Side-chain substitutions in a helical minibinder against UPF0235 protein CFH03_01348

The site on UPF0235 protein CFH03_01348, from an unclassified alphaproteobacterium, poses a problem of mixed chemistry. Nonpolar side chains lie among charged ones on loops, helices and strands, so a binder must cover the greasy patches without stranding the charges beside them. All structures and effects described here come from computation, and none is measured by experiment.

Target sequence: MADSSPFSKAPGGTFLNLRLTPKASENRIGPVVTDADGEAVLKVAVTAPPEDGKANKAMIKLLAQSWRLPKIALSVKKGATGQRKTLLIDAPVAELLKRVDKNS

Starting binder, 81 residues: SSEERLKKIEEIMKVIIELFKEMGLYEAAEDAKEDLENGNALRAWKYYVRYAVRKYEENPGEYSDEAARLYNELLEKVKEV

A model of the two together, with the target as the first chain:
């Protein structure tokens, strides 16, 4: 059976399923885990508070820096107010997979 | 020439900044301004164009006449690069 991925092809780039933890002790990207519903998600932690907008901005900045993309390339598509989110990323899936692997 | 191409790309970024302001996308306008000022236009301009097109086309007809003029100017300038 093929393992599920938190990335999938989207119109205009890539969808990413993630789980954001605000108010963490440090910023962190990864690991990829399987949530209770069986969906693969990328765990992301940021030190910013959980207040809407602040944690999302910190998450986008962290991912953009790590993946060497401009922040404008990442946007929240679903889950603006919850921990489970879907991002739209203006980059091909194959490029993002390489970048996640290198950051492991 | 590469100098001429860069000038065209920088003009695209200037149009994008004005368009974002007219669309109320003030954070995107500031990000674009920062990238232009820091010499990042070559790396970033296509991302800004794609973002502008997506945001504009999500709500067609909801923007001012000036935004529409700037959007059309953007599309024409992109064709020249």

In the starting model, the binder's second helix forms salt bridges to target Lys57 and Lys71, while its third helix lies across target Leu69, Pro70, Ile72 and Ala73 and reaches Leu88 and Asp90. Each variant is compared with the baseline, the best design up to that point.

The first variant is E27D + Y48H. Binder Glu27 pairs with target Lys57, and binder Tyr48 rests against target Ile72. After these substitutions, the predicted affinity is far lower. The binder shifts, bringing Asp27 against Ile72 and leaving His48 only grazing target Pro70. Trading an aromatic cover on Ile72 for a carboxylate is probably unfavorable, although the two effects cannot be separated.

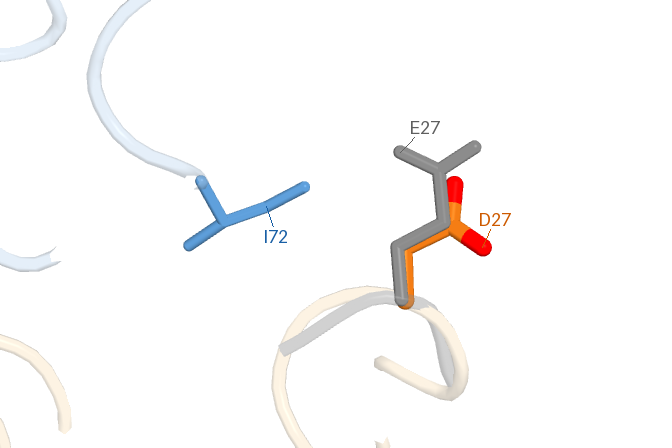
E27D near target Ile72, with the old binder laid onto the new pose; the old side chain is gray, the new one orange and target residues blue. In every panel, a dashed line is a polar contact in that particular model; a bond that most other predictions lack is treated as absent in the text.

R43I + R50E alters binder Arg43, which brushes target Arg68, Leu69 and Pro70, and binder Arg50, which forms a salt bridge with target Asp90. The computed binding call is a large loss. The variant cannot be placed reliably. Glu50 would face Asp90 with a like charge, a plausible contributor.

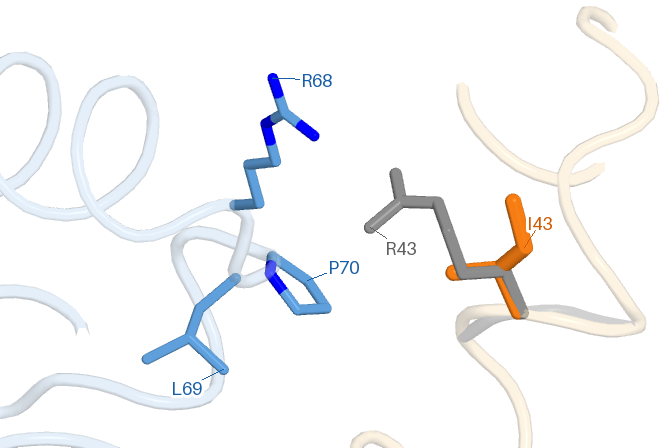
R43I beside target Arg68, Leu69 and Pro70, with the variant laid onto the earlier pose.

D31E lengthens the binder acid that pairs with target Lys71. Carrying it, the binder is predicted to bind better, and this becomes the baseline. Glu31 lies against target Pro70 and Lys71 and hydrogen-bonds to the backbone of Lys71 and Ile72. The extra methylene seems to bring the carboxylate within reach of main-chain amides at the start of a target helix, outweighing the contacts that binder Arg54 loses with target Ser75 and Leu88.

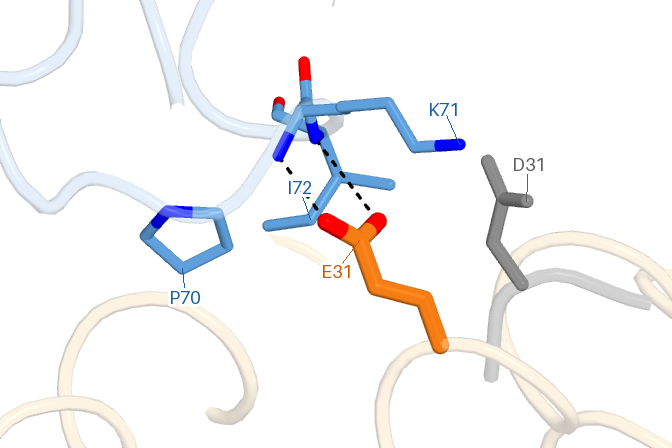
D31E with target Pro70, Lys71 and Ile72.

R43E reverses the charge of binder Arg43, which now lies against the like-charged target Arg68. After this substitution, the modelled affinity is lower. Glu43 does form a salt bridge with Arg68, so the contacts do not explain the decline.

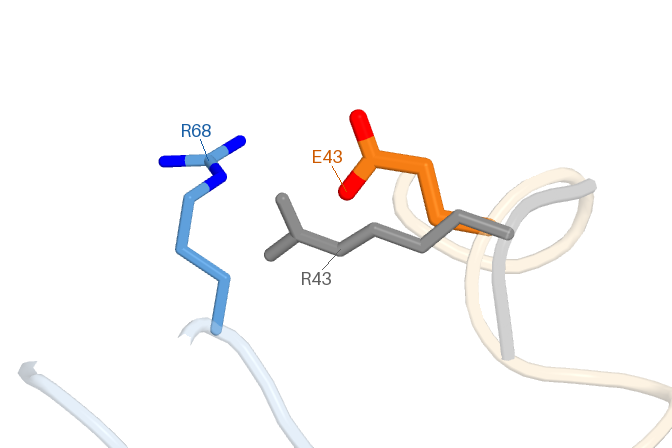
R43E with target Arg68.

E27S + R50Y replaces binder Glu27 and Arg50, the partners of target Lys57 and Asp90. The predicted call is a large loss. No dependable arrangement emerges, perhaps because two ion pairs are removed at once.

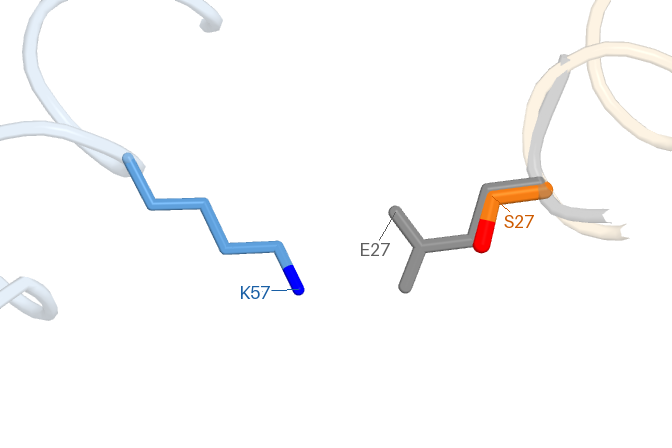
E27S near target Lys57, with the variant laid onto the earlier pose.

E31D + Y48T shortens binder Glu31, which holds the backbone of target Lys71 and Ile72, and binder Tyr48, which covers target Pro70 and Ile72. With both, the binder is expected to bind far worse. Its placement becomes uncertain. Since the starting design docks with Asp31 and differs from this variant only at position 48, losing the aromatic ring probably matters.

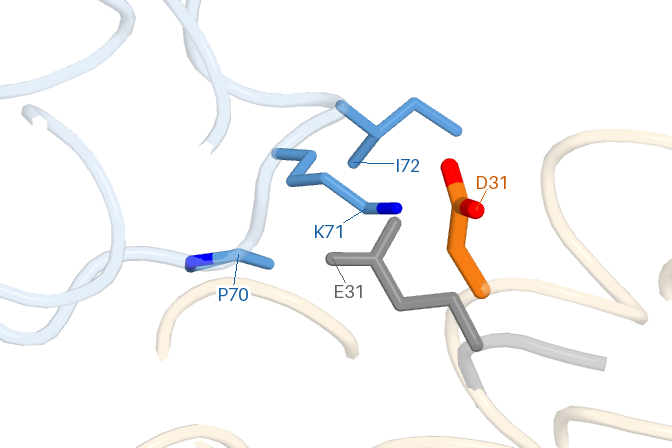
E31D with target Pro70, Lys71 and Ile72.

R50N + R54V removes two binder arginines, Arg50 paired with target Asp90 and Arg54 just reaching target Ile72. The computed affinity is far lower. The model offers no trustworthy complex, possibly because neither position retains a positive charge to offer Asp90.

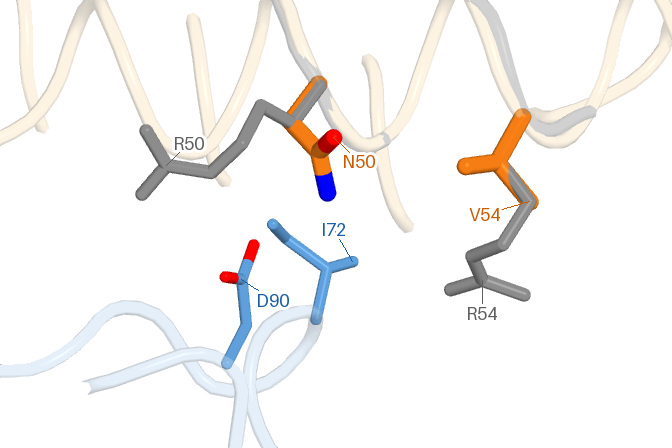
R50N + R54V near target Ile72 and Asp90, with the variant laid onto the earlier pose.

A44L + Y51A enlarges binder Ala44, which grazes target Pro70, and trims binder Tyr51, which leans on target Ile72. The predicted call is a large gain, and both substitutions enter the baseline. Leu44 makes only light contact with target Arg68 and Pro70, while Ala51 meets Ile72 and Asp90. Binder Ala28 now also reaches Ile72, although binder Arg50 loses its salt bridge with Asp90. Removing the ring may let Ile72 settle between the two helices, but neither substitution is tested alone.

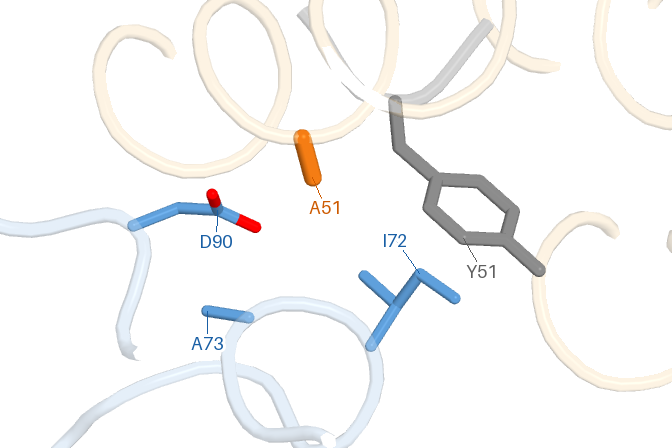
Y51A with target Ile72, Ala73 and Asp90.

A28M enlarges binder Ala28, now in contact with target Ile72. Carrying it, the binder is predicted to bind worse. The pose shifts, Met28 scarcely reaches Ile72, and binder Glu31 loses its contacts with target Pro70 and Lys71. The longer side chain apparently props the second helix away from the target.

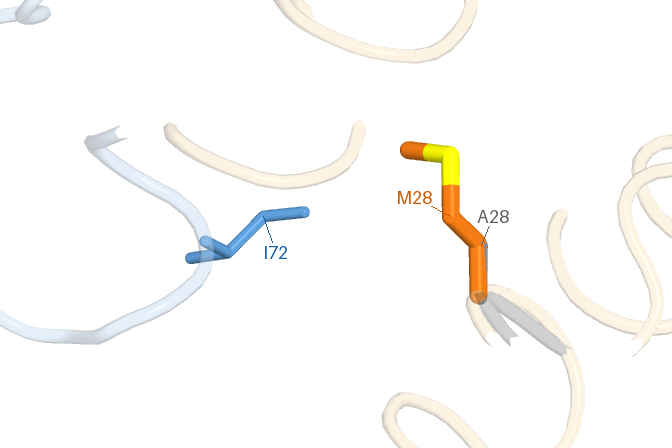
A28M near target Ile72, with the old binder laid onto the new pose.

A51R + R54F changes binder Ala51, which touches target Ile72 and Asp90, and binder Arg54, which in this baseline bonds to the Ile72 backbone, pairs with Asp90 and touches target Leu88. After these substitutions, the expected affinity is far lower. The binder docks differently, with Arg51 bonded to the backbone of target Ile72 and Leu74 and Phe54 against Leu88. Crowding at position 51 and loss of the salt bridge may both contribute.

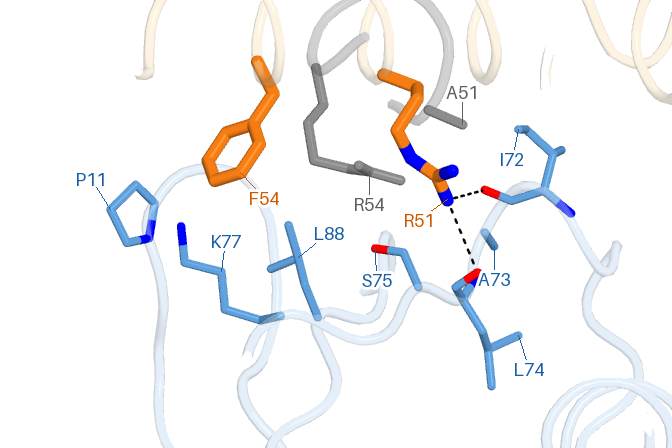
A51R + R54F among target residues including Ile72, Leu74 and Leu88.

L42E places an acid at binder Leu42, which has no persistent contact with the target. The computed call is essentially no change, and the baseline is kept. Glu42 also stays out of contact, which probably explains the indifference.

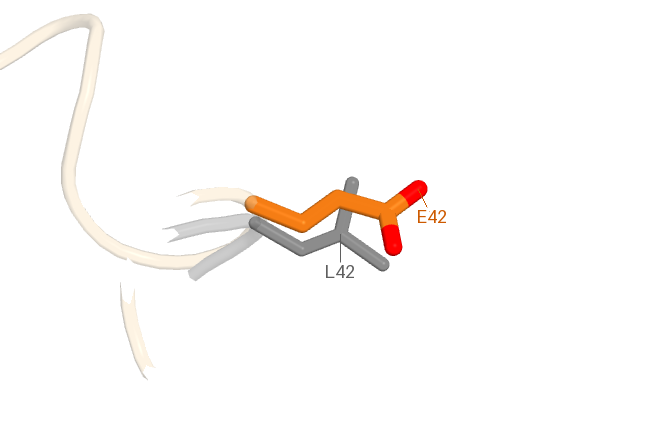
L42E, with no target residue close enough to be drawn.

R43E + Y47V alters binder Arg43, which lies against target Arg68 and bonds to its backbone, and binder Tyr47, which touches target Leu69, Pro70 and Ala91 and hydrogen-bonds to Glu95 and Arg99. With this pair, the binder is predicted to bind better, and both are carried forward. Glu43 bridges Arg68 and Arg99, Val47 keeps the contacts with Leu69 and Pro70, and binder Lys55 reaches target Ile72. R43E alone was unfavorable in an earlier baseline, where it paired only with Arg68. The smaller valine may open the way to Arg99, though the intervening substitutions could also matter.

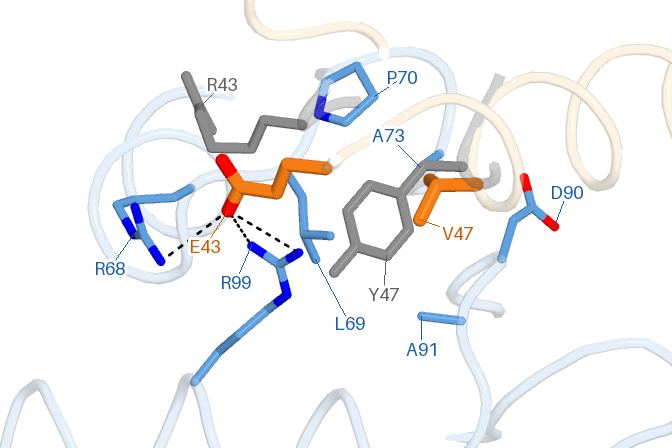
R43E + Y47V among target residues including Arg68, Leu69, Pro70 and Arg99.

A28S + A51L replaces two binder alanines that flank target Ile72, with Ala51 also touching target Asp90. The modelled affinity is far lower. No binding mode is well supported. A hydroxyl on one side of Ile72 and added bulk on the other may spoil a close fit.

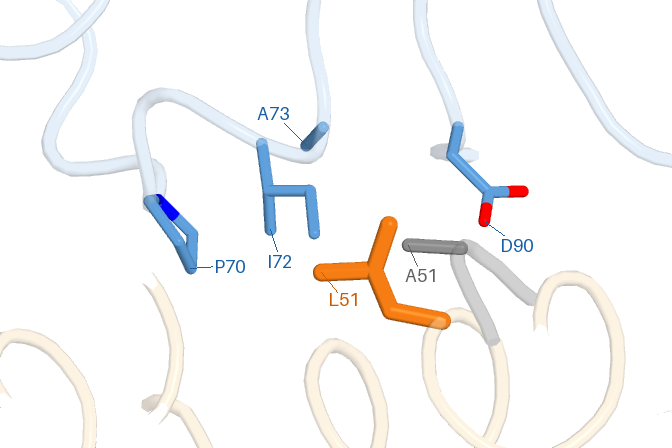
A51L with target Pro70, Ile72, Ala73 and Asp90.

A28S + E43M again changes binder Ala28 beside target Ile72, this time with binder Glu43, the partner of target Arg68 and Arg99. The predicted call is a large loss. Neither new residue keeps a lasting contact, and binder Asp35 takes over from Glu31 at target Pro70 and the Lys71 backbone. The second helix appears to slip by about a turn when both contacts are lost.

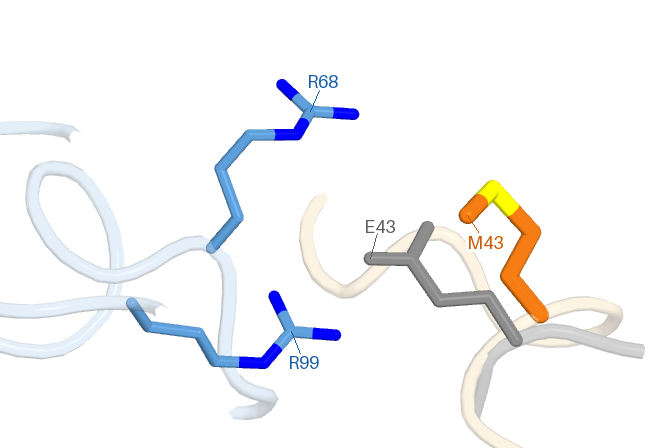
E43M with target Arg68 and Arg99.

L44E + R54N replaces binder Leu44, now resting on target Pro70, and binder Arg54, which holds target Asp90 and the Ile72 backbone. Carrying both, the binder is expected to bind far worse. Glu44 pairs with target Arg99, while binder Glu43 loses both salt bridges. Asn54 hydrogen-bonds to Asp90 and the backbone of target Gly12. These new polar contacts seem a poor exchange for the lost ion pairs and nonpolar packing.

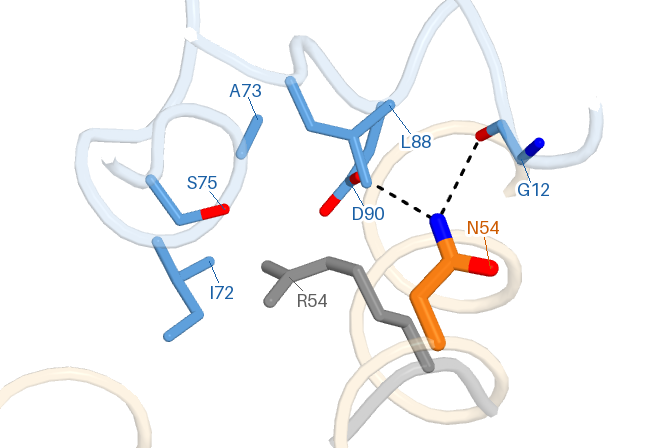
R54N among target residues including Gly12, Ile72 and Asp90.

E31Y + K55W puts aromatic rings in place of binder Glu31, bonded to the backbone of target Lys71 and Ile72, and binder Lys55, which lies along Ile72. After these substitutions, the computed affinity is far lower. The docking is unresolved. Tyrosine is unlikely to reproduce the carboxylate's hydrogen bonds, and either ring could crowd the site.

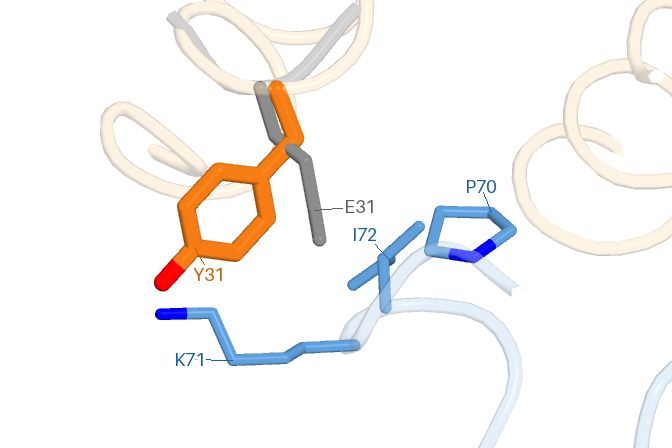
E31Y near target Pro70, Lys71 and Ile72, with the variant laid onto the earlier pose.

E43D + R50M shortens binder Glu43, paired with target Arg68 and Arg99, and neutralizes binder Arg50, which bonds to the backbone of target Gly12 and touches Asp90 and Pro92. The predicted call is about no change, so the baseline stays. Asp43 keeps the Arg99 bridge but loses Arg68 and approaches the like-charged target Glu95. Met50 spreads over target Gly12, Asp90, Ala91 and Pro92. With binder Arg54 pairing with Asp90, position 50 may no longer need a charge, though opposing effects could be cancelling.

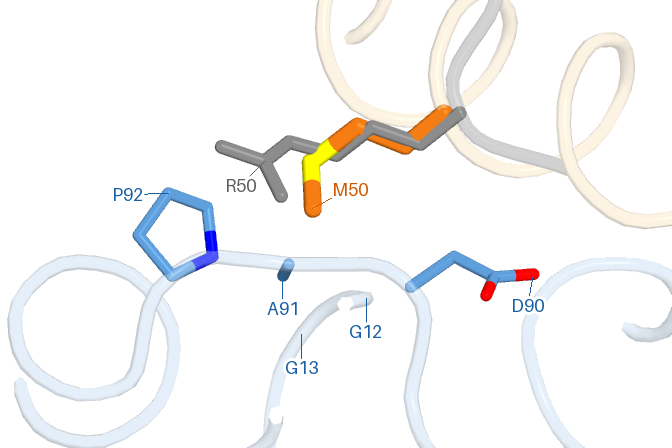
R50M with target Gly12, Gly13, Asp90, Ala91 and Pro92.

R54W + K55L replaces binder Arg54, the link between target Asp90 and the Ile72 backbone, and binder Lys55, which touches Ile72. With these, the binder is predicted to bind far worse. It finds no convincing position on the target. Tryptophan cannot form the salt bridge, a likely factor, although Leu55 may share responsibility.

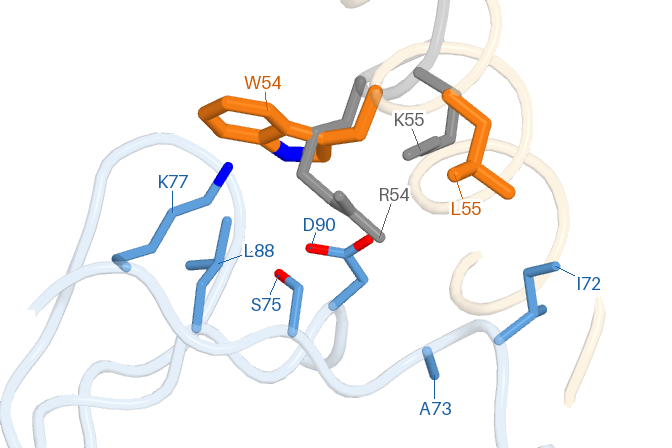
R54W + K55L among target residues including Ile72, Leu88 and Asp90.

A51L + R54Q changes binder Ala51 and Arg54, both in contact with target Ile72 and Asp90. The modelled affinity is far lower. The complex is again poorly defined. Leucine may crowd Ile72, while glutamine offers hydrogen bonds but no charge to Asp90.

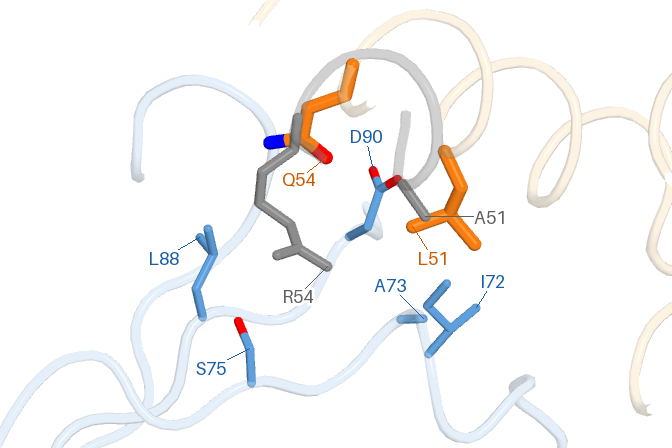
A51L + R54Q among target residues including Ile72, Ala73 and Asp90.

The best design overall carries D31E + R43E + A44L + Y47V + Y51A. It is predicted to bind far better than the starting design, and its interface is modelled with confidence.

Final binder sequence: SSEERLKKIEEIMKVIIELFKEMGLYEAAEEAKEDLENGNALELWKVYVRAAVRKYEENPGEYSDEAARLYNELLEKVKEV

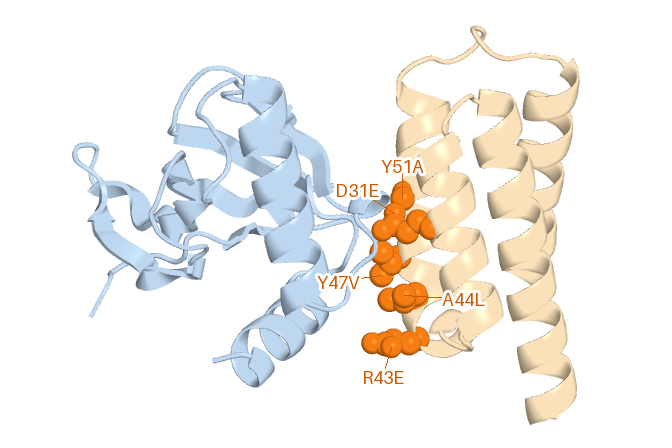
The final complex, with the target pale blue, the binder pale orange and side chains that differ from the start as orange spheres.

The predictions favor a binder that encloses target Ile72 and covers Pro70. Binder Phe20, Ala28, Tyr48, Ala51 and Lys55 surround Ile72, with small side chains apparently preferred at 28 and 51 and an aromatic ring at 48. Binder Leu44 and Val47 add aliphatic contact with Pro70, and Val47 also meets target Leu69. Around this patch, the models favor glutamate at binder position 31 for the backbone of target Lys71 and Ile72, an acid at 43 where it can reach target Arg99 and perhaps Arg68, and arginine at 54 for target Asp90 and the Ile72 backbone. Binder position 42 accepts an acid, and 50 appears to accept methionine in the final setting.

The predictions disfavor bulk at binder positions 28 and 51, polar replacements at 28, 44 and 48, a shorter or aromatic residue at 31, and loss of Arg54. Much of this evidence comes from paired substitutions, so the preference at any single position is often an inference.